Client: What is the target, and where does the antibody sit on it?

Consultant: It is a HicA family toxin from a Berkelbacteria bacterium. The site combines loops and helices, with greasy patches beside positive side chains. All structures and binding changes here are computed predictions, not measurements.

Client: The target sequence is: MTERWPAFASTDLIRALRKLGFLVVPGGKGSHTKLVHPRHSGALTIPQSKSLGRGIRAALLKQIHAMGVDLSALKRSL

The starting antibody Fv, numbered sequentially along each chain, is: VH: QVQLVQSGAEVKKPGSSVKVSCKASGGTFRKSEISWVRQAPGQGLEWMGGIFPRFGIANYAQKFQGRVTITADESTSTAYMELSSLRSEDTAVYYCAREENKGGSYFLAYWGRGTLVTVSS VL: DIQMTQSPSTLSASVGDRVTITCRASEGTYYSVAWYQQKPGKAPKLLIYKDSTLQSGVPSRFSGSRSGTEFTLTISSLQPDDFATYYCQQAYYVPYTFGGGTKVEIK

A model of the two together, with the target as the first chain:
Amino acid sequence: MTERWPAFASTDLIRALRKLGFLVVPGGKGSHTKLVHPRHSGALTIPQSKSLGRGIRAALLKQIHAMGVDLSALKRSL
Amino acid sequence: QVQLVQSGAEVKKPGSSVKVSCKASGGTFRKSEISWVRQAPGQGLEWMGGIFPRFGIANYAQKFQGRVTITADESTSTAYMELSSLRSEDTAVYYCAREENKGGSYFLAYWGRGTLVTVSS
Amino acid sequence: DIQMTQSPSTLSASVGDRVTITCRASEGTYYSVAWYQQKPGKAPKLLIYKDSTLQSGVPSRFSGSRSGTEFTLTISSLQPDDFATYYCQQAYYVPYTFGGGTKVEIK
Repeated sequence: MTERWPAFASTDLIRALRKLGFLVVPGGKGSHTKLVHPRHSGALTIPQSKSLGRGIRAALLKQIHAMGVDLSALKRSL
Repeated sequence: QVQLVQSGAEVKKPGSSVKVSCKASGGTFRKSEISWVRQAPGQGLEWMGGIFPRFGIANYAQKFQGRVTITADESTSTAYMELSSLRSEDTAVYYCAREENKGGSYFLAYWGRGTLVTVSS
Repeated sequence: DIQMTQSPSTLSASVGDRVTITCRASEGTYYSVAWYQQKPGKAPKLLIYKDSTLQSGVPSRFSGSRSGTEFTLTISSLQPDDFATYYCQQAYYVPYTFGGGTKVEIK
């Protein structure tokens, strides 16, 4: 997970995850959006942001990868 | 063993709606996506959408967004597909199909026999 | 949407022939291509999943492979039961699109 990533908004990430079969589900707090994938365990909670900070972006990508998602496919969908 | 039993053939007039049922037996209804795939006479397969009964959430192909509603009833292990504003081009066999989750991937391992919907004036 | 361009649309072959059917995906996929067989008046039947894995109960003369974005279904020695229409499907990106189909006919 050392590959460089472009900056992206939370809405860009959510759109890419939905293309990969993620579902937006109830239970997000405030401006956060909660997503699950039916064929992976766990859930994502993504803060609303026009540009996700480097630290938050890295943490989310690490979590997405740990769920079993191919990050190359995610990157291509951004 | 998984079986999918679909409702019977229907003849509809343009502008009306149709609701096709798909009753699942065997396996775990809640945990697998039920998909709807149609095939017009002499044509190929077209994925319309699917529902995850566990979440009660459906995905749709953009072509059908706004005209199709896919639902599931866990208590009866039955999925439904309703298509509105029917046109003659909607004449097709409508299949339900269920995934088999192998290594986190989606594949339609189980199919109903299909429901012919004929739309004619 | 990912397009799956399947070729040929129709293929004439004799029993015993080696048959090759190709699908090209418009974008890369990740172990998510399946192949289905359909006979007239019947529902499709899953043959191959995850690009190359044979579904239980499917004869070993069927095989699948991938090279980049190109996916191939091969029947090593065509049998009478194999005259049918074959469809590829990608199931990694929503919506899960099918190829246009390949009808395998008796020569």

The first trial puts lysine in place of heavy-chain Gly104, glutamate in place of light-chain Tyr30 and serine in place of light-chain Ala91. What happens?

Consultant: Only Gly104 grazes the target, at Arg39. The variant is expected to be a stronger binder and becomes the working design. Lys104 also just grazes Arg39, the others make no steady contact, and heavy-chain Tyr106 leaves Arg39, so the contacts don't explain the gain.

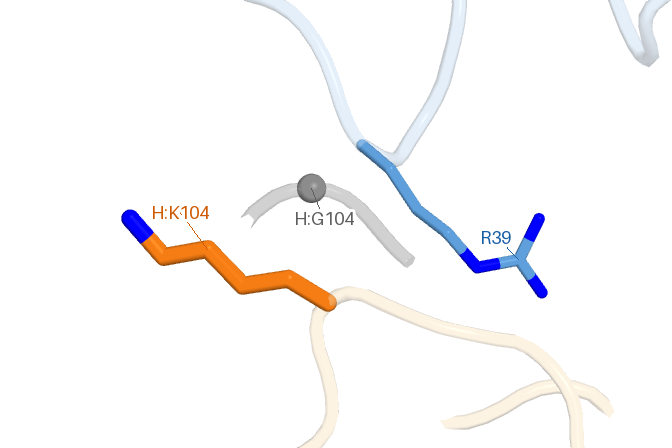
Lysine in place of heavy-chain Gly104 near target Arg39, with old side chains gray, new ones orange and target residues blue. In every panel, a dashed line is a polar contact in that particular model; some don't hold up in repeat predictions, and the text doesn't count them.

Client: What about tyrosine in place of heavy-chain Phe55 and valine in place of heavy-chain Ile57?

Consultant: Both touch target Leu23; Phe55 also meets Val36, and Ile57 meets Val25. A stronger binder is expected, so both carry forward. Tyr55 covers Val25 and Val36, while Val57 and heavy-chain Asn59 lie against Leu23. Heavy-chain Tyr106 regains Arg39, and light-chain Glu30 reaches Ala73. The pair may fit this greasy patch better.

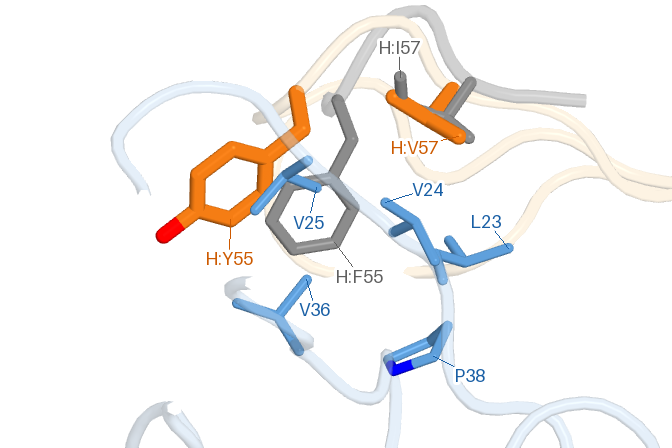
Tyrosine in place of heavy-chain Phe55 and valine in place of Ile57, by target Leu23, Val25 and Val36.

Client: And glycine in place of heavy-chain Glu33, isoleucine in place of light-chain Glu30 and arginine in place of light-chain Tyr96?

Consultant: Glu33 and Glu30 form salt bridges with target Arg39 and Arg76 respectively, and Tyr96 hydrogen-bonds to Arg39. This is expected to be a far weaker binder. No replacement makes steady contact, and stripping two arginines of their partners probably explains the loss.

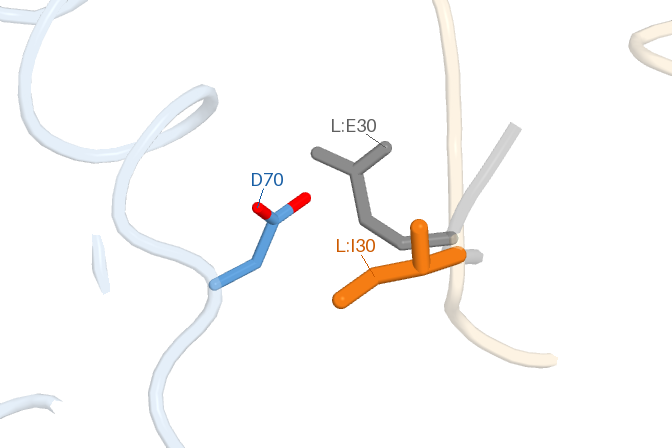
Isoleucine in place of light-chain Glu30 near target Asp70, with the old binder laid onto the new pose.

Client: Leucine in place of heavy-chain Pro53, with alanine in place of heavy-chain Tyr106?

Consultant: Pro53 has no steady contact, while Tyr106 rests against target Arg39. The result is expected to be a stronger binder and is the new working design. Leu53 stays clear and Ala106 only brushes Arg39, but heavy-chain Phe52 gains His37 and the heavy-chain Lys104 backbone hydrogen-bonds to Arg39. Removing the ring may let the loop settle closer, though neither change is tested alone.

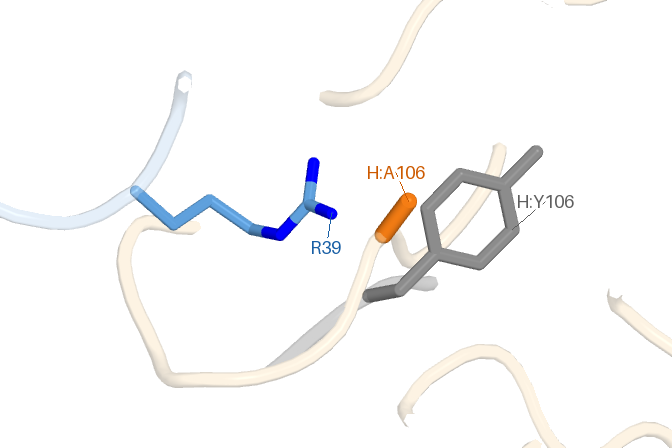
Alanine in place of heavy-chain Tyr106, beside target Arg39.

Client: How about methionine in place of light-chain Tyr92 and glutamate in place of light-chain Val94?

Consultant: Tyr92 covers target Leu20 and Ala73, and Val94 shares a backbone hydrogen bond with Lys19. Expect a far weaker binder. No reliable binding arrangement emerges, so the contacts offer no explanation.

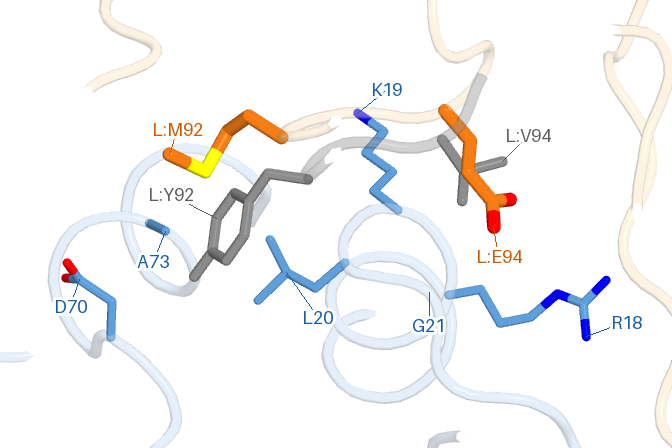
Methionine in place of light-chain Tyr92 and glutamate in place of Val94, laid onto the earlier pose near target Lys19, Leu20 and Ala73.

Client: Asparagine in place of heavy-chain Val57, and aspartate in place of light-chain Glu27?

Consultant: Val57 sits against target Leu23 and Val25, while Glu27 skims Arg76. The variant is expected to be a much weaker binder. Asn57 hydrogen-bonds to the Val24 backbone and Asp27 pairs with Arg76, but Val25 contact goes, and heavy-chain Phe52 loses His37. New polar bonds may not repay lost hydrophobic packing.

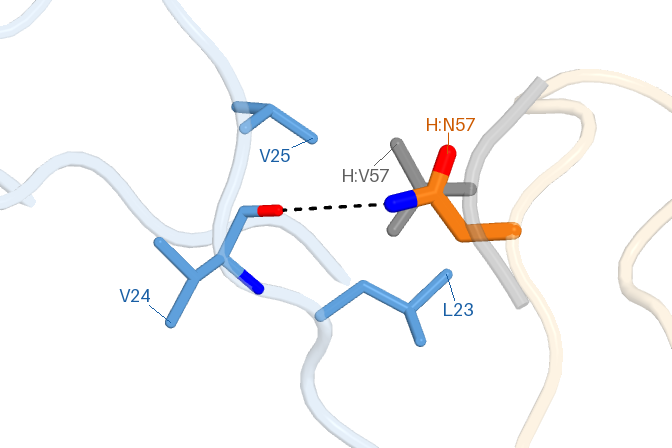
Asparagine in place of heavy-chain Val57, by target Leu23, Val24 and Val25.

Client: Suppose we put leucine in place of heavy-chain Lys31, and serine in place of both light-chain Tyr92 and Tyr96?

Consultant: Lys31 grazes target Pro38, Tyr92 covers Leu20 and Ala73, and Tyr96 bonds to Arg39. A far weaker binder is expected. Ser92 only brushes Lys19 and Leu20, and the others make no steady contact. Serine is probably too short for either tyrosine's job.

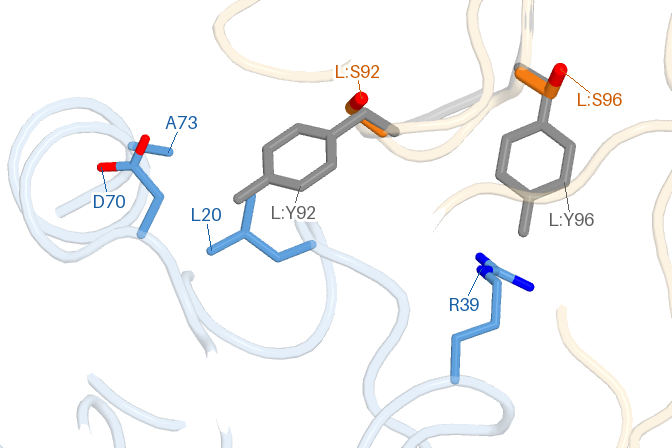
Serine in place of light-chain Tyr92 and Tyr96, near target Leu20, Arg39 and Ala73.

Client: Threonine in place of both heavy-chain Tyr55 and Asn59, with phenylalanine in place of light-chain Tyr92?

Consultant: Tyr55 touches target Val25 and Val36, Asn59 touches Leu23, and Tyr92 touches Leu20 and Ala73. This is expected to be a much weaker binder. Its placement is too uncertain to read contacts or blame one change.

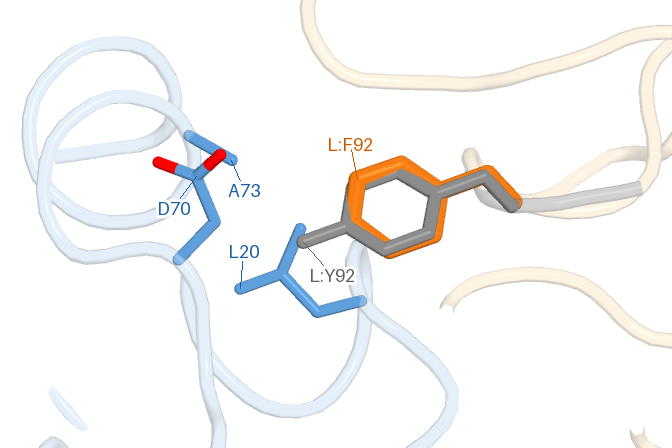
Phenylalanine in place of light-chain Tyr92, laid onto the earlier pose near target Leu20 and Ala73.

Client: What of leucine in place of heavy-chain Phe52, tryptophan in place of heavy-chain Ala58 and glutamate in place of light-chain Thr29?

Consultant: Phe52 spans target Leu23, Val36, His37 and Pro38; Ala58 skims Leu23, and Thr29 has no steady contact. We expect a weaker binder. Leu52 keeps only Leu23 and Pro38, while the others add nothing, suggesting that a broad ring fills this spot better.

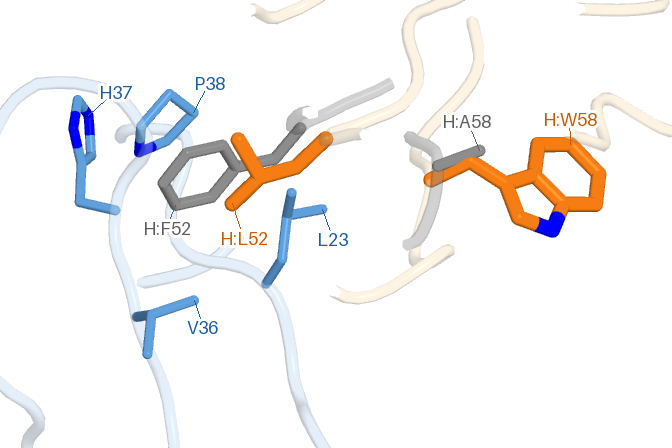
Leucine in place of heavy-chain Phe52 and tryptophan in place of Ala58, near target Leu23, Val36, His37 and Pro38.

Client: Threonine in place of light-chain Glu30, and histidine in place of light-chain Tyr92?

Consultant: Glu30 touches target Asp70 and Ala73 and pairs with Arg76; Tyr92 covers Leu20 and Ala73. The variant is expected to be a weaker binder. Thr30 hydrogen-bonds to Asp70 and His92 to Arg76, which may not compensate for losing the salt bridge and Leu20 contact.

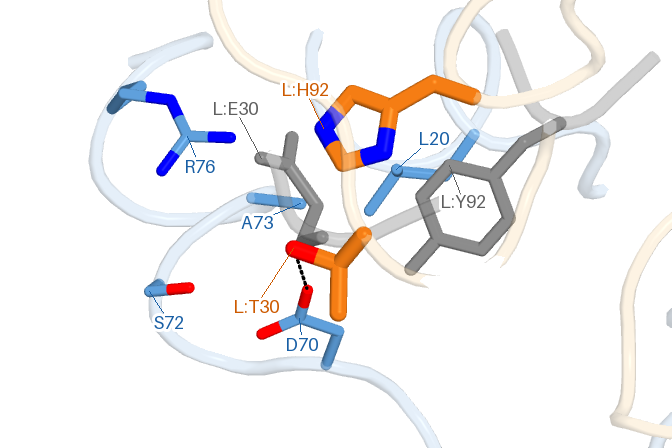
Threonine in place of light-chain Glu30 and histidine in place of Tyr92, near target Leu20, Asp70, Ala73 and Arg76.

Client: Isoleucine in place of heavy-chain Phe52, with glutamine in place of light-chain Glu30?

Consultant: Phe52 spans the patch from target Leu23 to Pro38, and Glu30 pairs with Arg76. A weaker binder is expected. Ile52 keeps only Pro38, neutral Gln30 only Asp70, and heavy-chain Glu33 loses its Arg39 salt bridge. Both shape and charge probably matter.

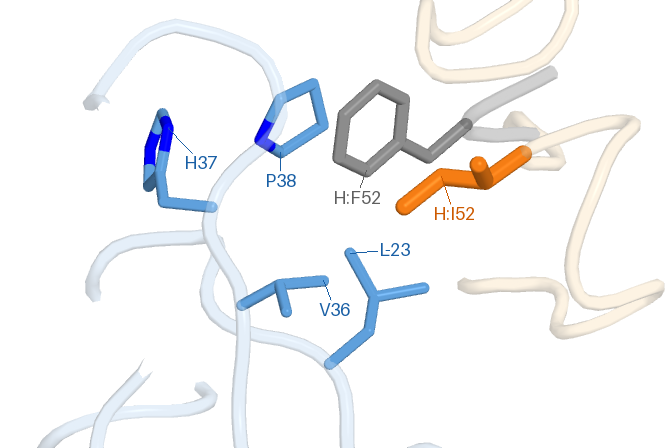
Isoleucine in place of heavy-chain Phe52, by target Leu23, Val36, His37 and Pro38.

Client: And serine in place of heavy-chain Glu99, with leucine in place of light-chain Tyr93?

Consultant: Glu99 pairs with target Arg39; Tyr93 touches Leu20 and Ala73 and hydrogen-bonds to Arg76. Expect a far weaker binder. Ser99 loses contact, Leu93 meets only Lys19 and Leu20, and light-chain Glu30 leaves Arg76 and sits near the like-charged Asp70. Losing partners for both arginines is the likely cause.

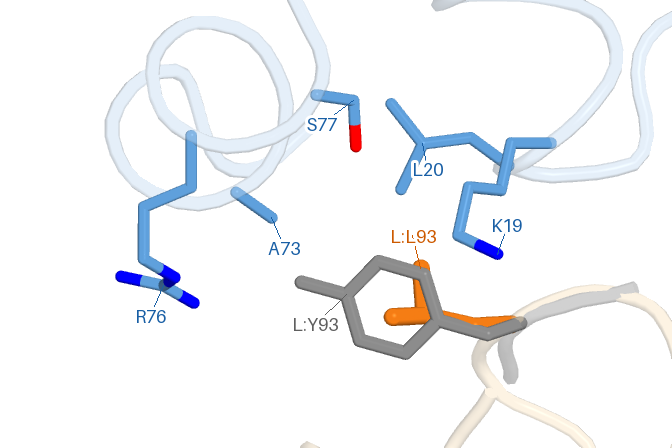
Leucine in place of light-chain Tyr93, near target Lys19, Leu20, Ala73 and Arg76.

Client: Tyrosine in place of heavy-chain Phe52, and serine in place of light-chain Thr29?

Consultant: Phe52 covers target Leu23, Val36, His37 and Pro38, while Thr29 stays clear. This is expected to be about as strong a binder, so the working design stays. Tyr52 keeps those contacts and Ser29 adds none, suggesting either ring serves.

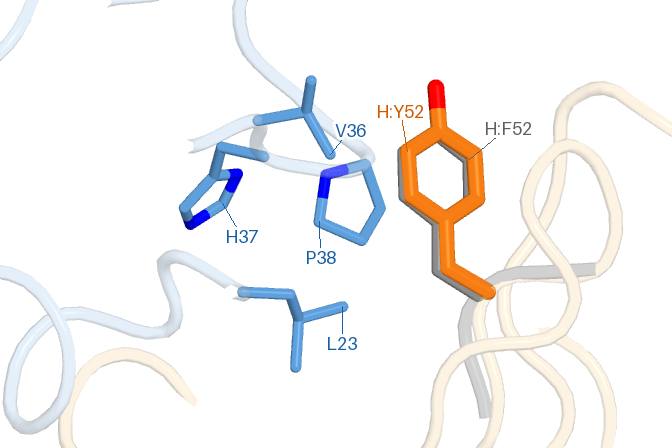
Tyrosine in place of heavy-chain Phe52, by target Leu23, Val36, His37 and Pro38.

Client: Serine in place of heavy-chain Tyr55, with lysine in place of light-chain Ser91?

Consultant: Tyr55 lies against target Val25 and Val36, and Ser91 grazes Arg39. The variant is expected to be a far weaker binder, with no dependable placement. Losing the ring or putting a positive charge near Arg39 could be responsible.

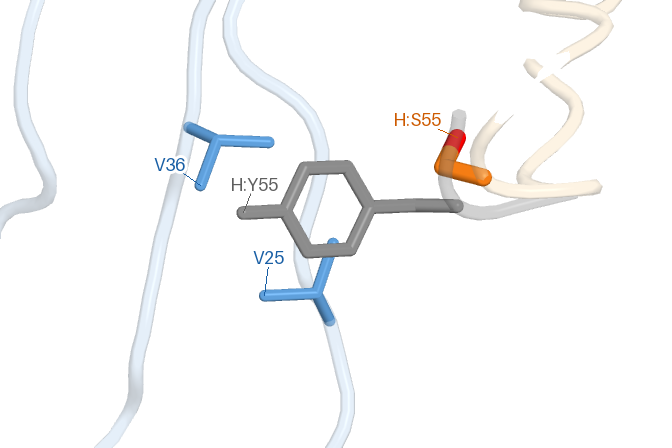
Serine in place of heavy-chain Tyr55, laid out near target Val25 and Val36.

Client: Isoleucine in place of heavy-chain Phe52 again, now with histidine in place of light-chain Glu30?

Consultant: Phe52 covers its patch around target Val36, and Glu30 pairs with Arg76. A far weaker binder is expected. Ile52 touches only Leu23 and Pro38, and His30 only Asp70. Both the Arg76 salt bridge and that between heavy-chain Glu33 and Arg39 disappear, probably outweighing new backbone bonds elsewhere.

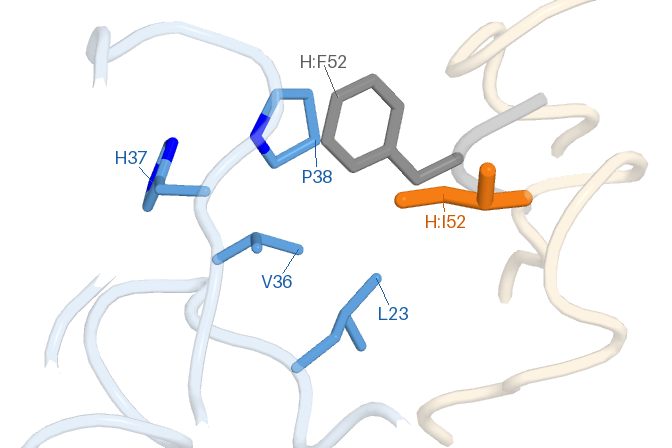
Isoleucine in place of heavy-chain Phe52, near target Leu23, Val36, His37 and Pro38.

Client: Which design is best overall?

Consultant: The working design from the fourth trial is expected to be a far stronger binder than the start, and its interface is confidently predicted. It carries heavy-chain Leu53, Tyr55, Val57, Lys104 and Ala106, plus light-chain Glu30 and Ser91.

Its sequence is: VH: QVQLVQSGAEVKKPGSSVKVSCKASGGTFRKSEISWVRQAPGQGLEWMGGIFLRYGVANYAQKFQGRVTITADESTSTAYMELSSLRSEDTAVYYCAREENKGKSAFLAYWGRGTLVTVSS VL: DIQMTQSPSTLSASVGDRVTITCRASEGTEYSVAWYQQKPGKAPKLLIYKDSTLQSGVPSRFSGSRSGTEFTLTISSLQPDDFATYYCQQSYYVPYTFGGGTKVEIK

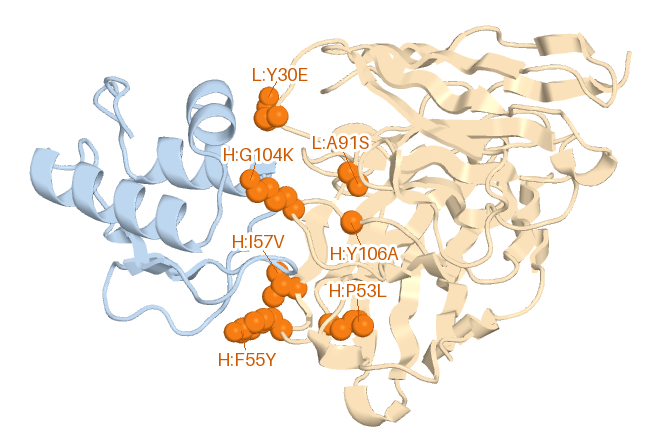
The final complex, with the target pale blue, the binder pale orange and changed side chains as orange spheres.

Client: So what does this target want?

Consultant: The predictions favor negative partners for its arginines: heavy-chain Glu33 and Glu99 for Arg39, and light-chain Glu30 for Arg76, supported by hydrogen bonds from light-chain Tyr96 and Tyr93 respectively. On the patch around target Leu23, Val25 and Val36, they favor aromatic rings at heavy-chain 52 and 55 and a compact hydrophobic residue at 57. Light-chain Tyr92 and Tyr93 cover target Leu20 and Ala73, and the light-chain Val94 backbone bonds to Lys19.

Since changes come in groups, individual roles remain inferences. Still, the predictions argue against neutralizing those glutamates, shrinking those rings or trading hydrophobic packing for polar bonds.